The target is the tRNA threonylcarbamoyladenosine biosynthesis protein TsaE from Bacillota.

Target sequence: MHREELFSGFAAETQSEEETTALGRALAGCLKKGDRLLLYGEPGAGKTALTRGICQGLGYDDYVTSPTFAIVNQYPARIPVYHFDLYRISPEDLYDIGVEEYLGGDGICIVEWPDGAEDILGEPSIRIGIEKAGECLRRVSILGGKGEGR

Starting minibinder: RESLEEIVRELREKAEAAEQEARERENSSDAADAEFRIRQFELLAEELLEAKSEAFRKTFLKLLEVVANQ

Predicted starting complex, target first:
């Protein structure tokens, strides 16, 4: 399987937060500098657990939590990770923090709650949806992000 | 089990060959990226072999194939 096939459509099920984190570690191996990931899902679906796994797979073993007041956290992994939580943020606030410098930078951007900001964020490498499919069961789907045309 | 370990072995050889080619063509920065990718492959291979769920193991194998082909 090649990265292009993965990013055009992929679905996995996880049976615990630990498995969702492990999926993130595996996904990290498929990522490159400049990638932008948009994460969709309800509260508690596992977006931060997946982000934590991605950071772990890039060599960052410290705390990963959704940014509360900073809007963006930076994790100094092998490839820098810029972690955004836009749940409480207006599009104008994104410009105020200089989001374009992060998006055009040398790292990987992972954006939780991208709804309403997609125009500013631009075309991502992938969109990932996480759905609760049971008490501990989650369905992680890579949605069509930018597979059309290329 | 044993066929899974054989598949991982084949993928490891592919990933190592790609790293070797990168070292021969490029300078140290590309070689460092290749070495990082090999370490990531080994970590994922361990998780694949330790996974309890067959469905999750199949998912990991697909991702490991992508890593090996990068």
């Amino acid at each position: 399987m090649h990265r292009e096939e993965l990013f055009s459509g992929f679905a996995a099920e996880t049976q615990s937060e630990e498995e969702t984190t492990a999926l993130g570690r595996a996904l990290a191996g498929c990522l490159k500098k400049g990638d932008r990931l948009l994460l969709y899902g309800e509260p508690g679906a596992g977006k931060t657990a997946l982000t934590r796994g991605i950071c772990q797979g890039l060599g960052y073993d410290d705390y990963v939590t959704s940014p509360t007041f900073a809007i963006v956290n930076q994790y100094p992994a092998r490839i820098p990770v810029y972690h955004f939580d836009l749940y409480r943020i207006s599009p104008e606030d994104l410009y105020d923090i200089g989001v374009e410098e992060y998006l055009g930078g040398d790292g990987i951007c992972i954006v939780e709650w991208p709804d309403g900001a997609e125009d500013i964020l631009g075309e991502p490498s992938i969109r990932i949806g996480i759905e609760k499919a049971g008490e501990c069961l989650r369905r992680v789907s890579i949605l069509g992000g930018k597979g059309e045309g290329r | 089990r044993e066929s899974l370990e054989e598949i991982v072995r084949e993928l490891r050889e592919k990933a190592e060959a790609a790293e070797q080619e990168a070292r021969e063509r490029e300078n140290s920065s590309d070689a460092a990226d290749a070495e990082f990718r090999i370490r990531q492959f080994e970590l994922l291979a361990e998780e694949l072999l330790e996974a309890k769920s067959e469905a999750f193991r199949k998912t990991f194998l697909k991702l490991l194939e992508v890593v090996a082909n990068q």

All structures and binding effects here are computed rather than measured, with a model scoring each interface.

What happens when the starting binder, our first template, takes Asp33 to Glu and Phe36 to Leu in helix 2?

Result: The modelled interaction is essentially unchanged, and the template stays. Leu36 keeps the phenylalanine's contact with target Arg78 but loses target Leu58. Glu33 gives up a marginal contact with Arg78, and binder Ala32 loses its backbone hydrogen bond to that arginine. These contacts appear dispensable here.

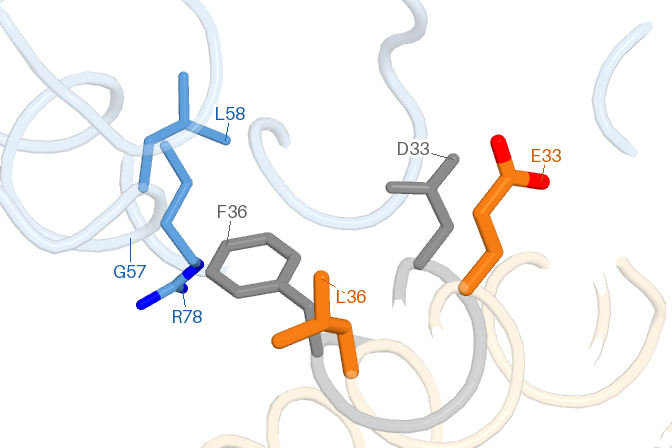
Phe36 to Leu and Asp33 to Glu near target Gly57, Leu58 and Arg78, with old side chains gray, new ones orange and target residues blue. Dashes in these pictures mark polar contacts in a single prediction; the text goes by what most predictions agree on, which may be fewer bonds.

How does the template respond to Arg37 to Ala in helix 2 and Phe60 to Val in helix 3?

Result: The score finds little difference, so neither substitution is kept. Arg37 only grazes target Gly29, leaving little to lose. Phe60 rests on target Ala22 and Ala26, which valine fails to reach, while binder Leu63 picks up target Leu27. A large ring at 60 seems optional.

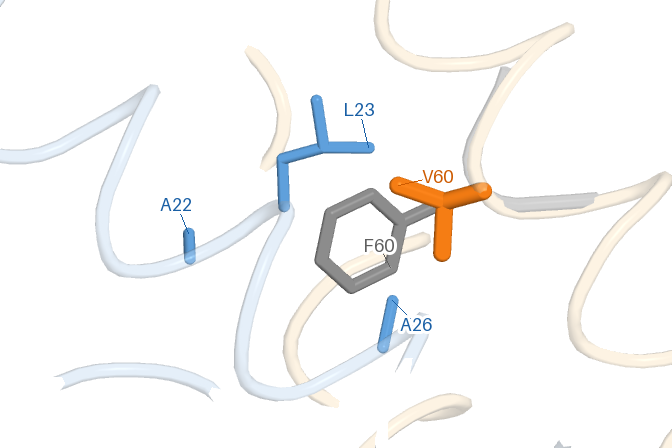
Phe60 to Val beside target Ala22, Leu23 and Ala26.

What follows from Ala32 to Val in helix 2, with Phe56 to Leu, Lys62 to Glu and Leu63 to His in helix 3?

Result: The modelled interaction gets much weaker, and the design is dropped. It has no reliable placement on the target, so only the template's contacts can guide us. There, Leu63 lies against target Leu6, Phe10 and Ala26, a nonpolar patch that may suit histidine poorly. Phe56 covers target Thr14, Glu19 and Ala22, Lys62 meets target Met1 and Phe10, and Ala32 bonds to target Arg78. Any of the four changes could contribute.

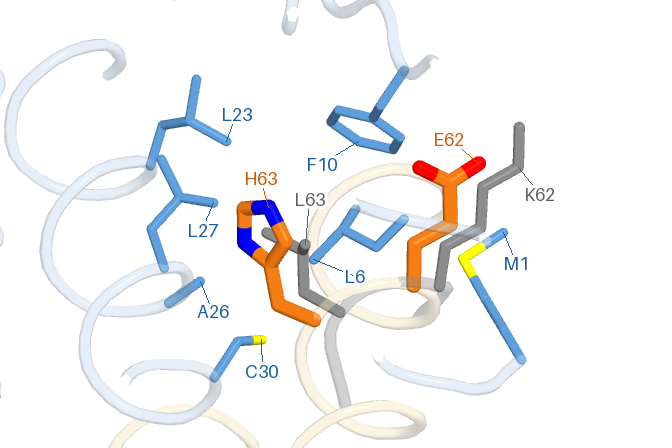
Leu63 to His and Lys62 to Glu, laid onto the template's pose, near target Met1, Leu6, Phe10 and Ala26.

What about Ala32 to Pro and Glu47 to Ser in helix 2, plus Gln70 to Pro at the binder's tail?

Result: This design is about level by the score and is not adopted. Serine replaces Glu47's salt bridge to target Arg25 with a hydrogen bond, suggesting that a neutral polar group can serve. Pro32 loses the backbone bond to target Arg78, and Pro70 sheds only faint contacts.

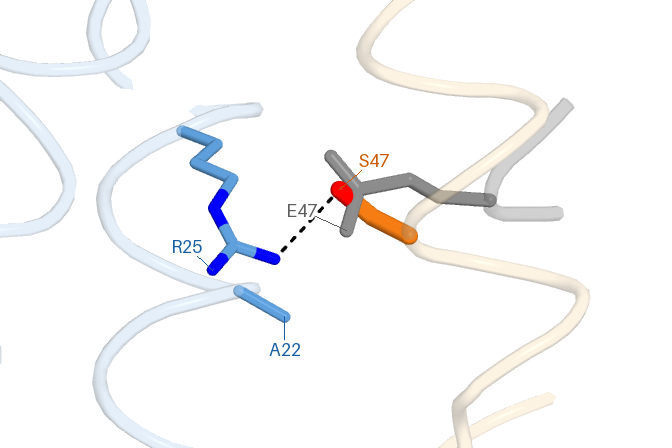
Glu47 to Ser beside target Ala22 and Arg25.

How does Glu47 to Tyr in helix 2 combine with Val66 to Leu in helix 3?

Result: The design is far inferior by the score, and the template stands. No dependable complex is predicted. In the template, Val66 nestles among target Met1, His2, Arg3, Leu6 and Cys30, where a longer leucine may not fit. Tyrosine also removes the charge that pairs with target Arg25.

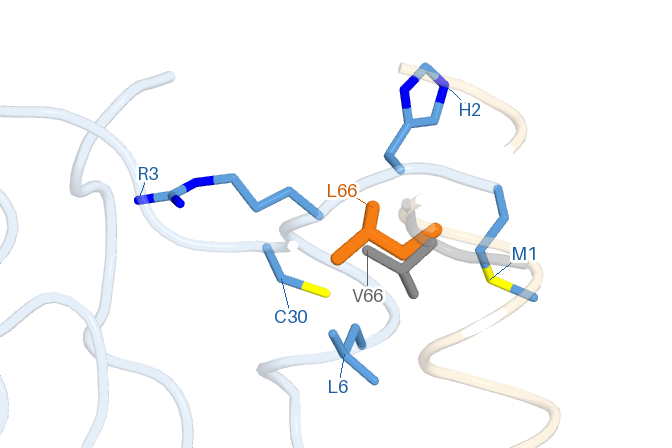
Val66 to Leu among target Met1, His2, Arg3, Leu6 and Cys30.

And Leu44 to Phe and Glu47 to Met in helix 2, with Val66 to Gln in helix 3?

Result: The modelled interaction weakens sharply, so these are discarded. With the binder's position uncertain, the reasons are guesses. Glutamine brings length and polarity to Val66's niche, methionine offers target Arg25 no good polar partner, and phenylalanine adds bulk where Leu44 meets target Ala26.

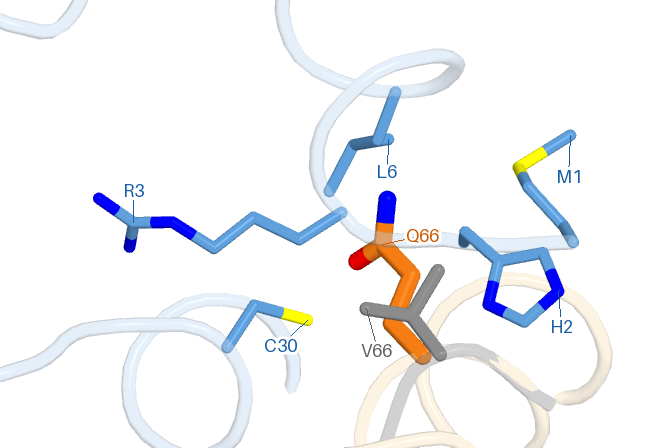
Val66 to Gln, laid onto the template's pose, among target Met1, His2, Arg3, Leu6 and Cys30.

What comes of Arg37 to Gly and Glu47 to Arg in helix 2, with Phe60 to Tyr and Leu63 to Asn in helix 3?

Result: By the score, this design is greatly inferior, and it is set aside. The model cannot place it with confidence. Arg47 would face target Arg25 with a like charge, and Asn63 and Tyr60 would bring polar groups to the nonpolar surface around target Ala26. Glycine may also loosen helix 2.

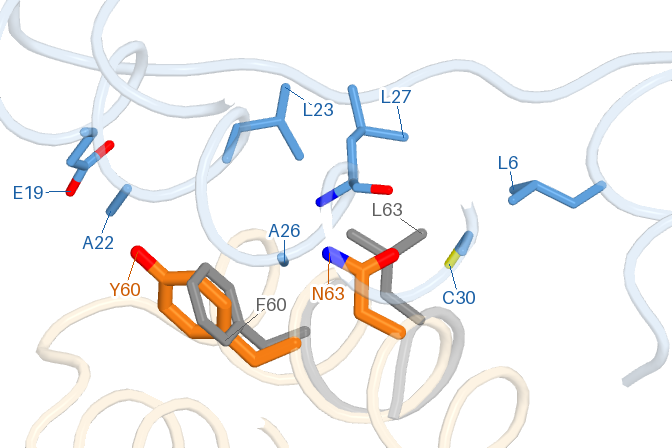
Leu63 to Asn and Phe60 to Tyr, laid onto the template's pose, near target Leu6, Ala22, Leu23 and Ala26.

What is the effect of Phe36 to Tyr in helix 2 and Leu63 to Trp in helix 3?

Result: The modelled interaction gets weaker, and the template is retained. The predicted arrangement is unreliable. Tryptophan is largely nonpolar but may be too big for Leu63's space between target Leu6, Phe10 and Ala26. The hydroxyl added near target Leu58 and Arg78 cannot be judged separately.

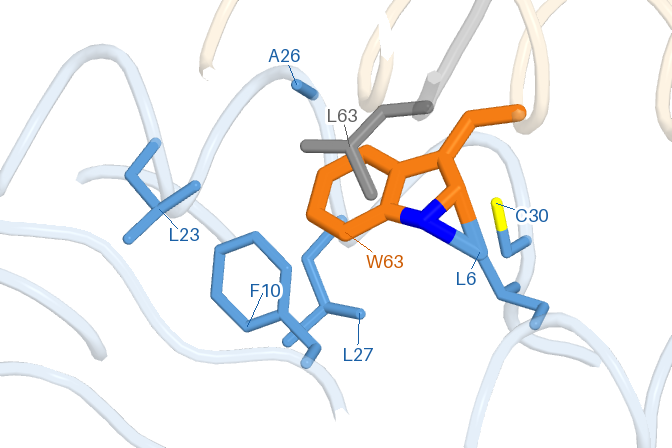
Leu63 to Trp near target Leu6, Phe10, Leu23, Ala26 and Leu27.

How does the binder fare with Leu44 to Arg in helix 2 and Phe56 to Lys, Leu63 to Ile and Val66 to Ile in helix 3?

Result: A much weaker modelled interaction rules this design out. It lacks a trustworthy docked structure. Two nonpolar side chains that lie on the target helix carrying Ala22 and Ala26 become charged, which could be costly. The isoleucines look milder, though both alter shape at closely packed sites.

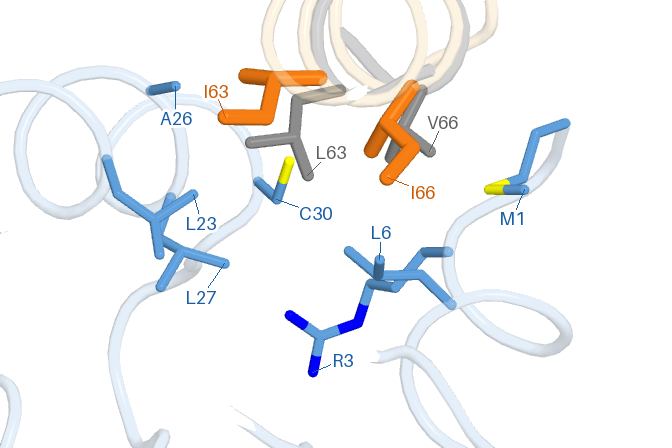
Leu63 to Ile and Val66 to Ile, laid onto the template's pose, near target Leu6, Ala26, Leu27 and Cys30.

What happens with Leu43 to Met in helix 2 and Leu63 to Ile in helix 3?

Result: The modelled interaction gets stronger, and this design becomes the template. Leu43 has no lasting contact, whereas flexible methionine reaches target Arg25 and Gly57. Ile63 keeps target Leu6, Phe10 and Ala26 and adds Leu27, while binder Phe60 gains target Leu23. The extra packing plausibly outweighs contacts lost by binder Lys62 and Asn69, though the credit cannot be divided. Ile63 alone is unlikely to explain the previous design's decline.

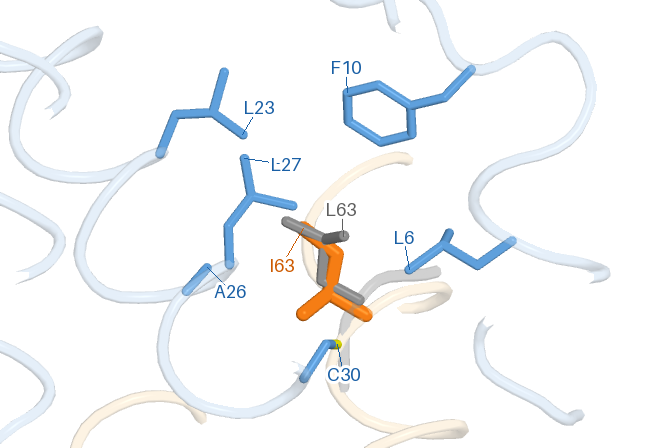
Leu63 to Ile near target Leu6, Phe10, Ala26 and Leu27.

What does the new template make of Phe36 to Tyr in helix 2, with Phe60 to Trp and Asn69 to Phe in helix 3?

Result: The modelled interaction holds roughly steady, so the template remains. Tyr36 trades packing on target Leu58 for a hydrogen bond to the backbone of target Gly57. Trp60 covers the same target Ala22, Leu23 and Ala26 as phenylalanine, and position 69 still only brushes target Met1. Tolerance of Tyr36 here points to Trp63 as the likelier problem in their earlier pairing.

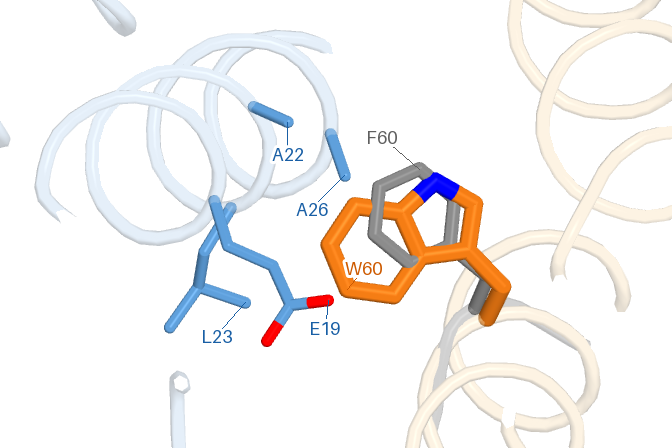
Phe60 to Trp beside target Glu19, Ala22, Leu23 and Ala26.

What about Phe36 to His, Gln40 to Arg and Leu44 to Thr in helix 2, with Ile63 to Glu in helix 3?

Result: The design is far inferior by the score and goes no further. No convincing complex emerges. Burying glutamate against target Leu6, Phe10, Ala26 and Leu27 is the most obvious suspect. The other substitutions also alter contacts, including Gln40's hydrogen bond to the backbone of target Gly57.

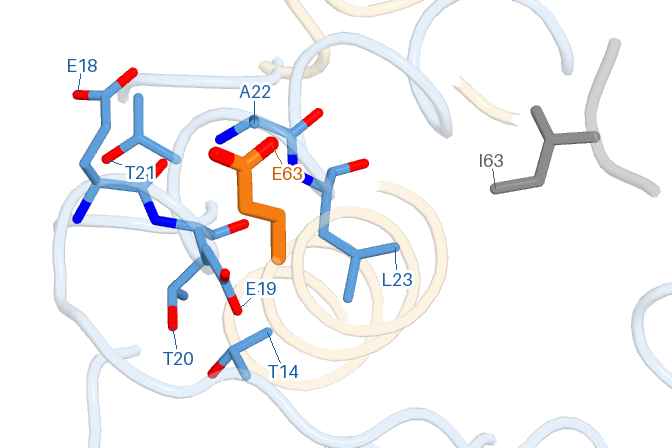
Ile63 to Glu, laid onto the template's pose, with target Thr14, Glu19, Ala22 and Leu23 drawn.

How do Ala32 to Phe and Phe36 to Arg in helix 2 work with Phe56 to Asn in helix 3?

Result: The modelled interaction becomes far weaker, leaving the template in place. The binding geometry is uncertain. Asparagine removes a ring that now lies across target Glu19, Ala22 and Leu23. Arg36 would put a positive charge beside target Arg78, and Phe32 adds bulk nearby.

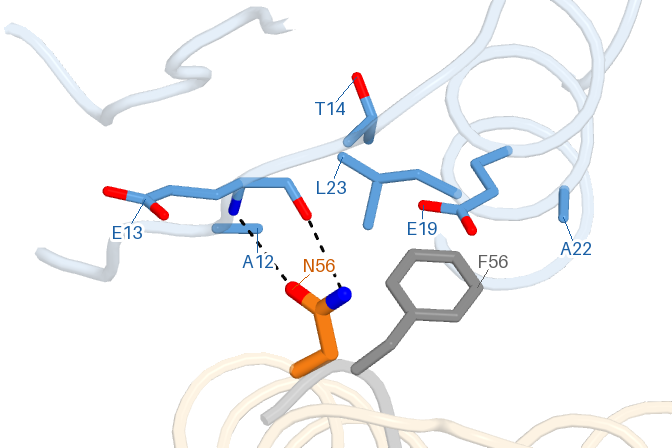
Phe56 to Asn near target Thr14, Glu19, Ala22 and Leu23.

What follows from Gln40 to Tyr and Leu44 to Thr in helix 2, with Phe60 to Leu in helix 3?

Result: This design is superior by the score and takes over as the template. In place of glutamine's bond to target Gly57, Tyr40 hydrogen-bonds to the backbone of target Ala26 and packs against Ala26 and Gly29. Such small residues leave room for a ring to lie close, which may explain the gain, although Tyr40 is not tested alone. Thr44 retains the Ala26 contact, while Leu60 only skims the surface that phenylalanine covered.

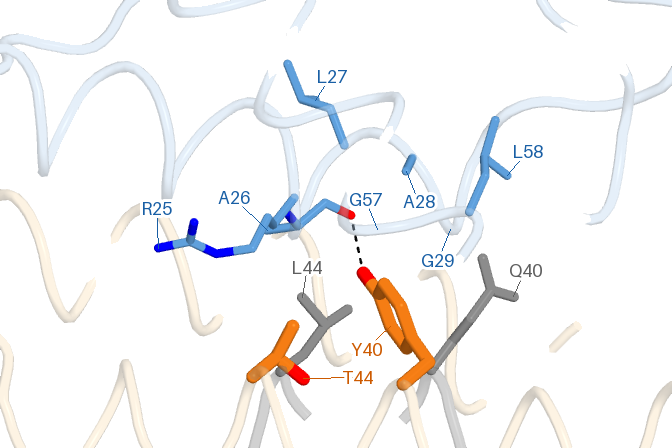
Gln40 to Tyr and Leu44 to Thr near target Ala26, Gly29 and Gly57.

What is the effect of Glu24 to Ala in helix 1, Phe36 to Leu and Glu47 to Gln in helix 2, and Ala55 to Ser in helix 3?

Result: The modelled interaction gets much stronger, and all four substitutions enter the template. Gln47 exchanges the salt bridge for hydrogen bonds to target Arg25 and the backbone of target Ala22, since its amide can both accept and donate. Leu36 lets go of target Leu58 but keeps Arg78, which binder Arg37 now also packs against despite their like charges. Binder Tyr40 adds target Ala28. Positions 24 and 55 make no stable contact before or after, and no single substitution can claim the gain.

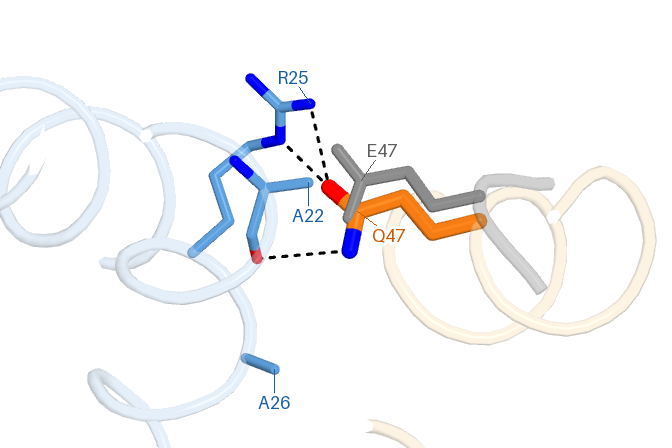
Glu47 to Gln beside target Ala22, Arg25 and Ala26.

What happens with Leu36 to Phe and Glu50 to Gly, both in helix 2?

Result: The design is greatly inferior by the score and is not kept. Phe36 regains target Leu58, but binder Asp33 and Arg37 lose their packing on target Arg78. Position 50 has no persistent contact either way, so any cost of glycine may come from a less stable helix.

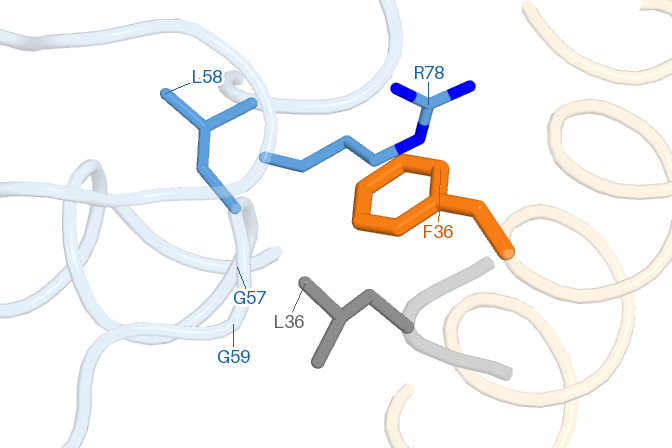
Leu36 to Phe near target Gly57, Leu58, Gly59 and Arg78.

And Leu36 to Phe with Lys52 to Gly in the loop before helix 3 and Glu65 to Lys within that helix?

Result: The modelled interaction is weaker, so the template holds. Phe36 again reaches target Leu58 while binder Asp33 and Arg37 come away from target Arg78. Gly52 gains a backbone hydrogen bond to target Glu19, apparently too little to compensate, and Lys65 loses a slight contact with target Met1.

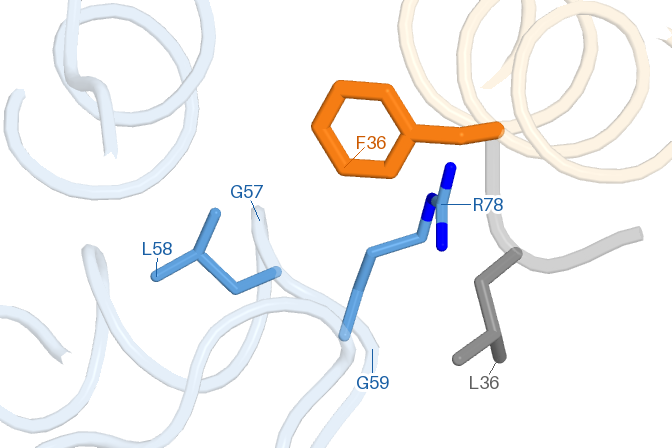
Leu36 to Phe beside target Leu58 and Arg78.

How does Leu36 to Phe combine with Thr59 to Leu in helix 3?

Result: The modelled interaction weakens greatly, and the pair is rejected. Leu59 keeps threonine's contacts with target Phe10 and Ala12 and adds Leu23, while binder Lys52 and Ser53 gain hydrogen bonds. Those additions do not explain the decline. The recurring loss of Asp33 and Arg37 packing on target Arg78 may matter more.

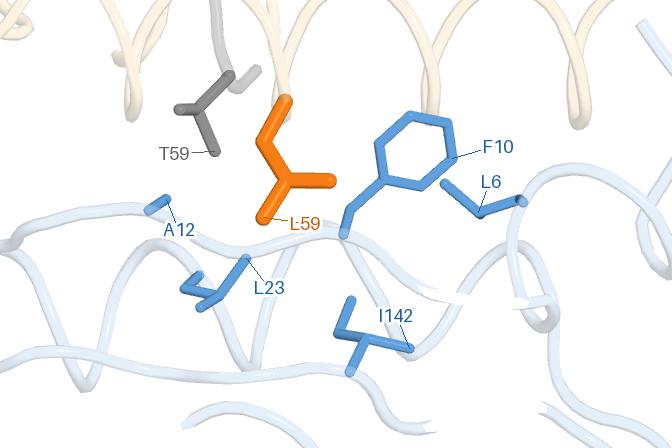
Thr59 to Leu near target Leu6, Phe10, Ala12 and Leu23.

What comes of Ser29 to Glu and Leu36 to Phe in helix 2, with Lys52 to Gly in the loop?

Result: By the score it is far inferior, and the template is unchanged. Position 29 stays off the target, Gly52 bonds to target Glu19, and the same packing on target Arg78 disappears. The contacts do not show why this falls further than the design with Lys65. Every return to Phe36 accompanies a decline, suggesting that leucine suits this template, although the reversal is never made alone.

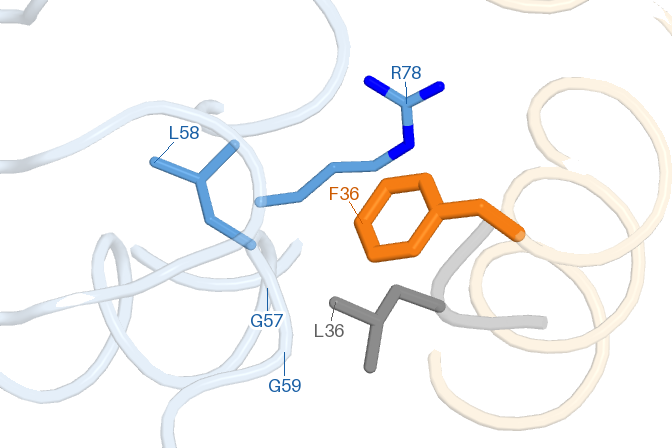
Leu36 to Phe with target Gly57, Leu58, Gly59 and Arg78.

The best design is the template that introduced Ala24, Leu36, Gln47 and Ser55 on top of Tyr40, Met43, Thr44, Leu60 and Ile63. Its interface is confidently predicted, and its modelled interaction is much stronger than the starting binder's.

Final sequence: RESLEEIVRELREKAEAAEQEARARENSSDAADAELRIRYFEMTAEQLLEAKSESFRKTLLKILEVVANQ

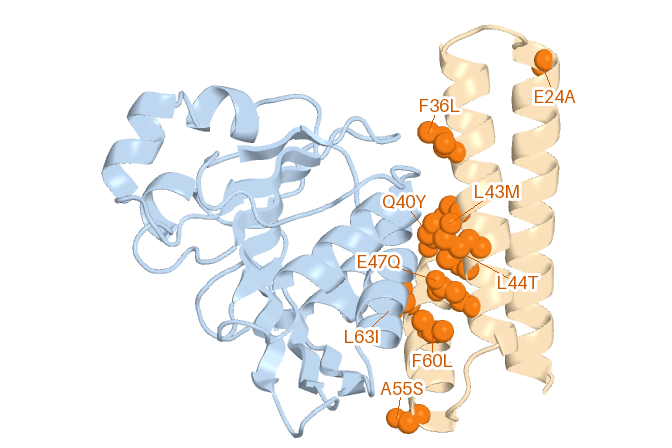
The whole final complex, with the target pale blue, the binder pale orange and side chains that differ from the start as orange spheres.

For this target, the predictions favor closely fitted nonpolar side chains on binder helix 3: Ile63 against target Leu6, Phe10, Ala26 and Leu27, Val66 between the target's first residues and Cys30, and Phe56 over target Glu19 and Ala22. Every design replacing Val66 or Phe56, or putting a polar or bulky residue at 63, is inferior by the score, though each carries other substitutions too. Position 60 accepts several nonpolar sizes.

On helix 2, the predictions favor packing combined with hydrogen bonds: Tyr40 against target Ala26 and Gly29, Met43 along target Arg25, and a neutral amide at 47 linking target Arg25 and Ala22. Leu36 is preferred to phenylalanine in the final setting, where binder Asp33 forms a salt bridge with target Arg78 and binder Arg39 forms one with target Asp61. They argue against burying charge on the nonpolar patch, placing a positive or bulky hydrophobic residue at 47, and assuming that more contacts mean stronger predicted binding.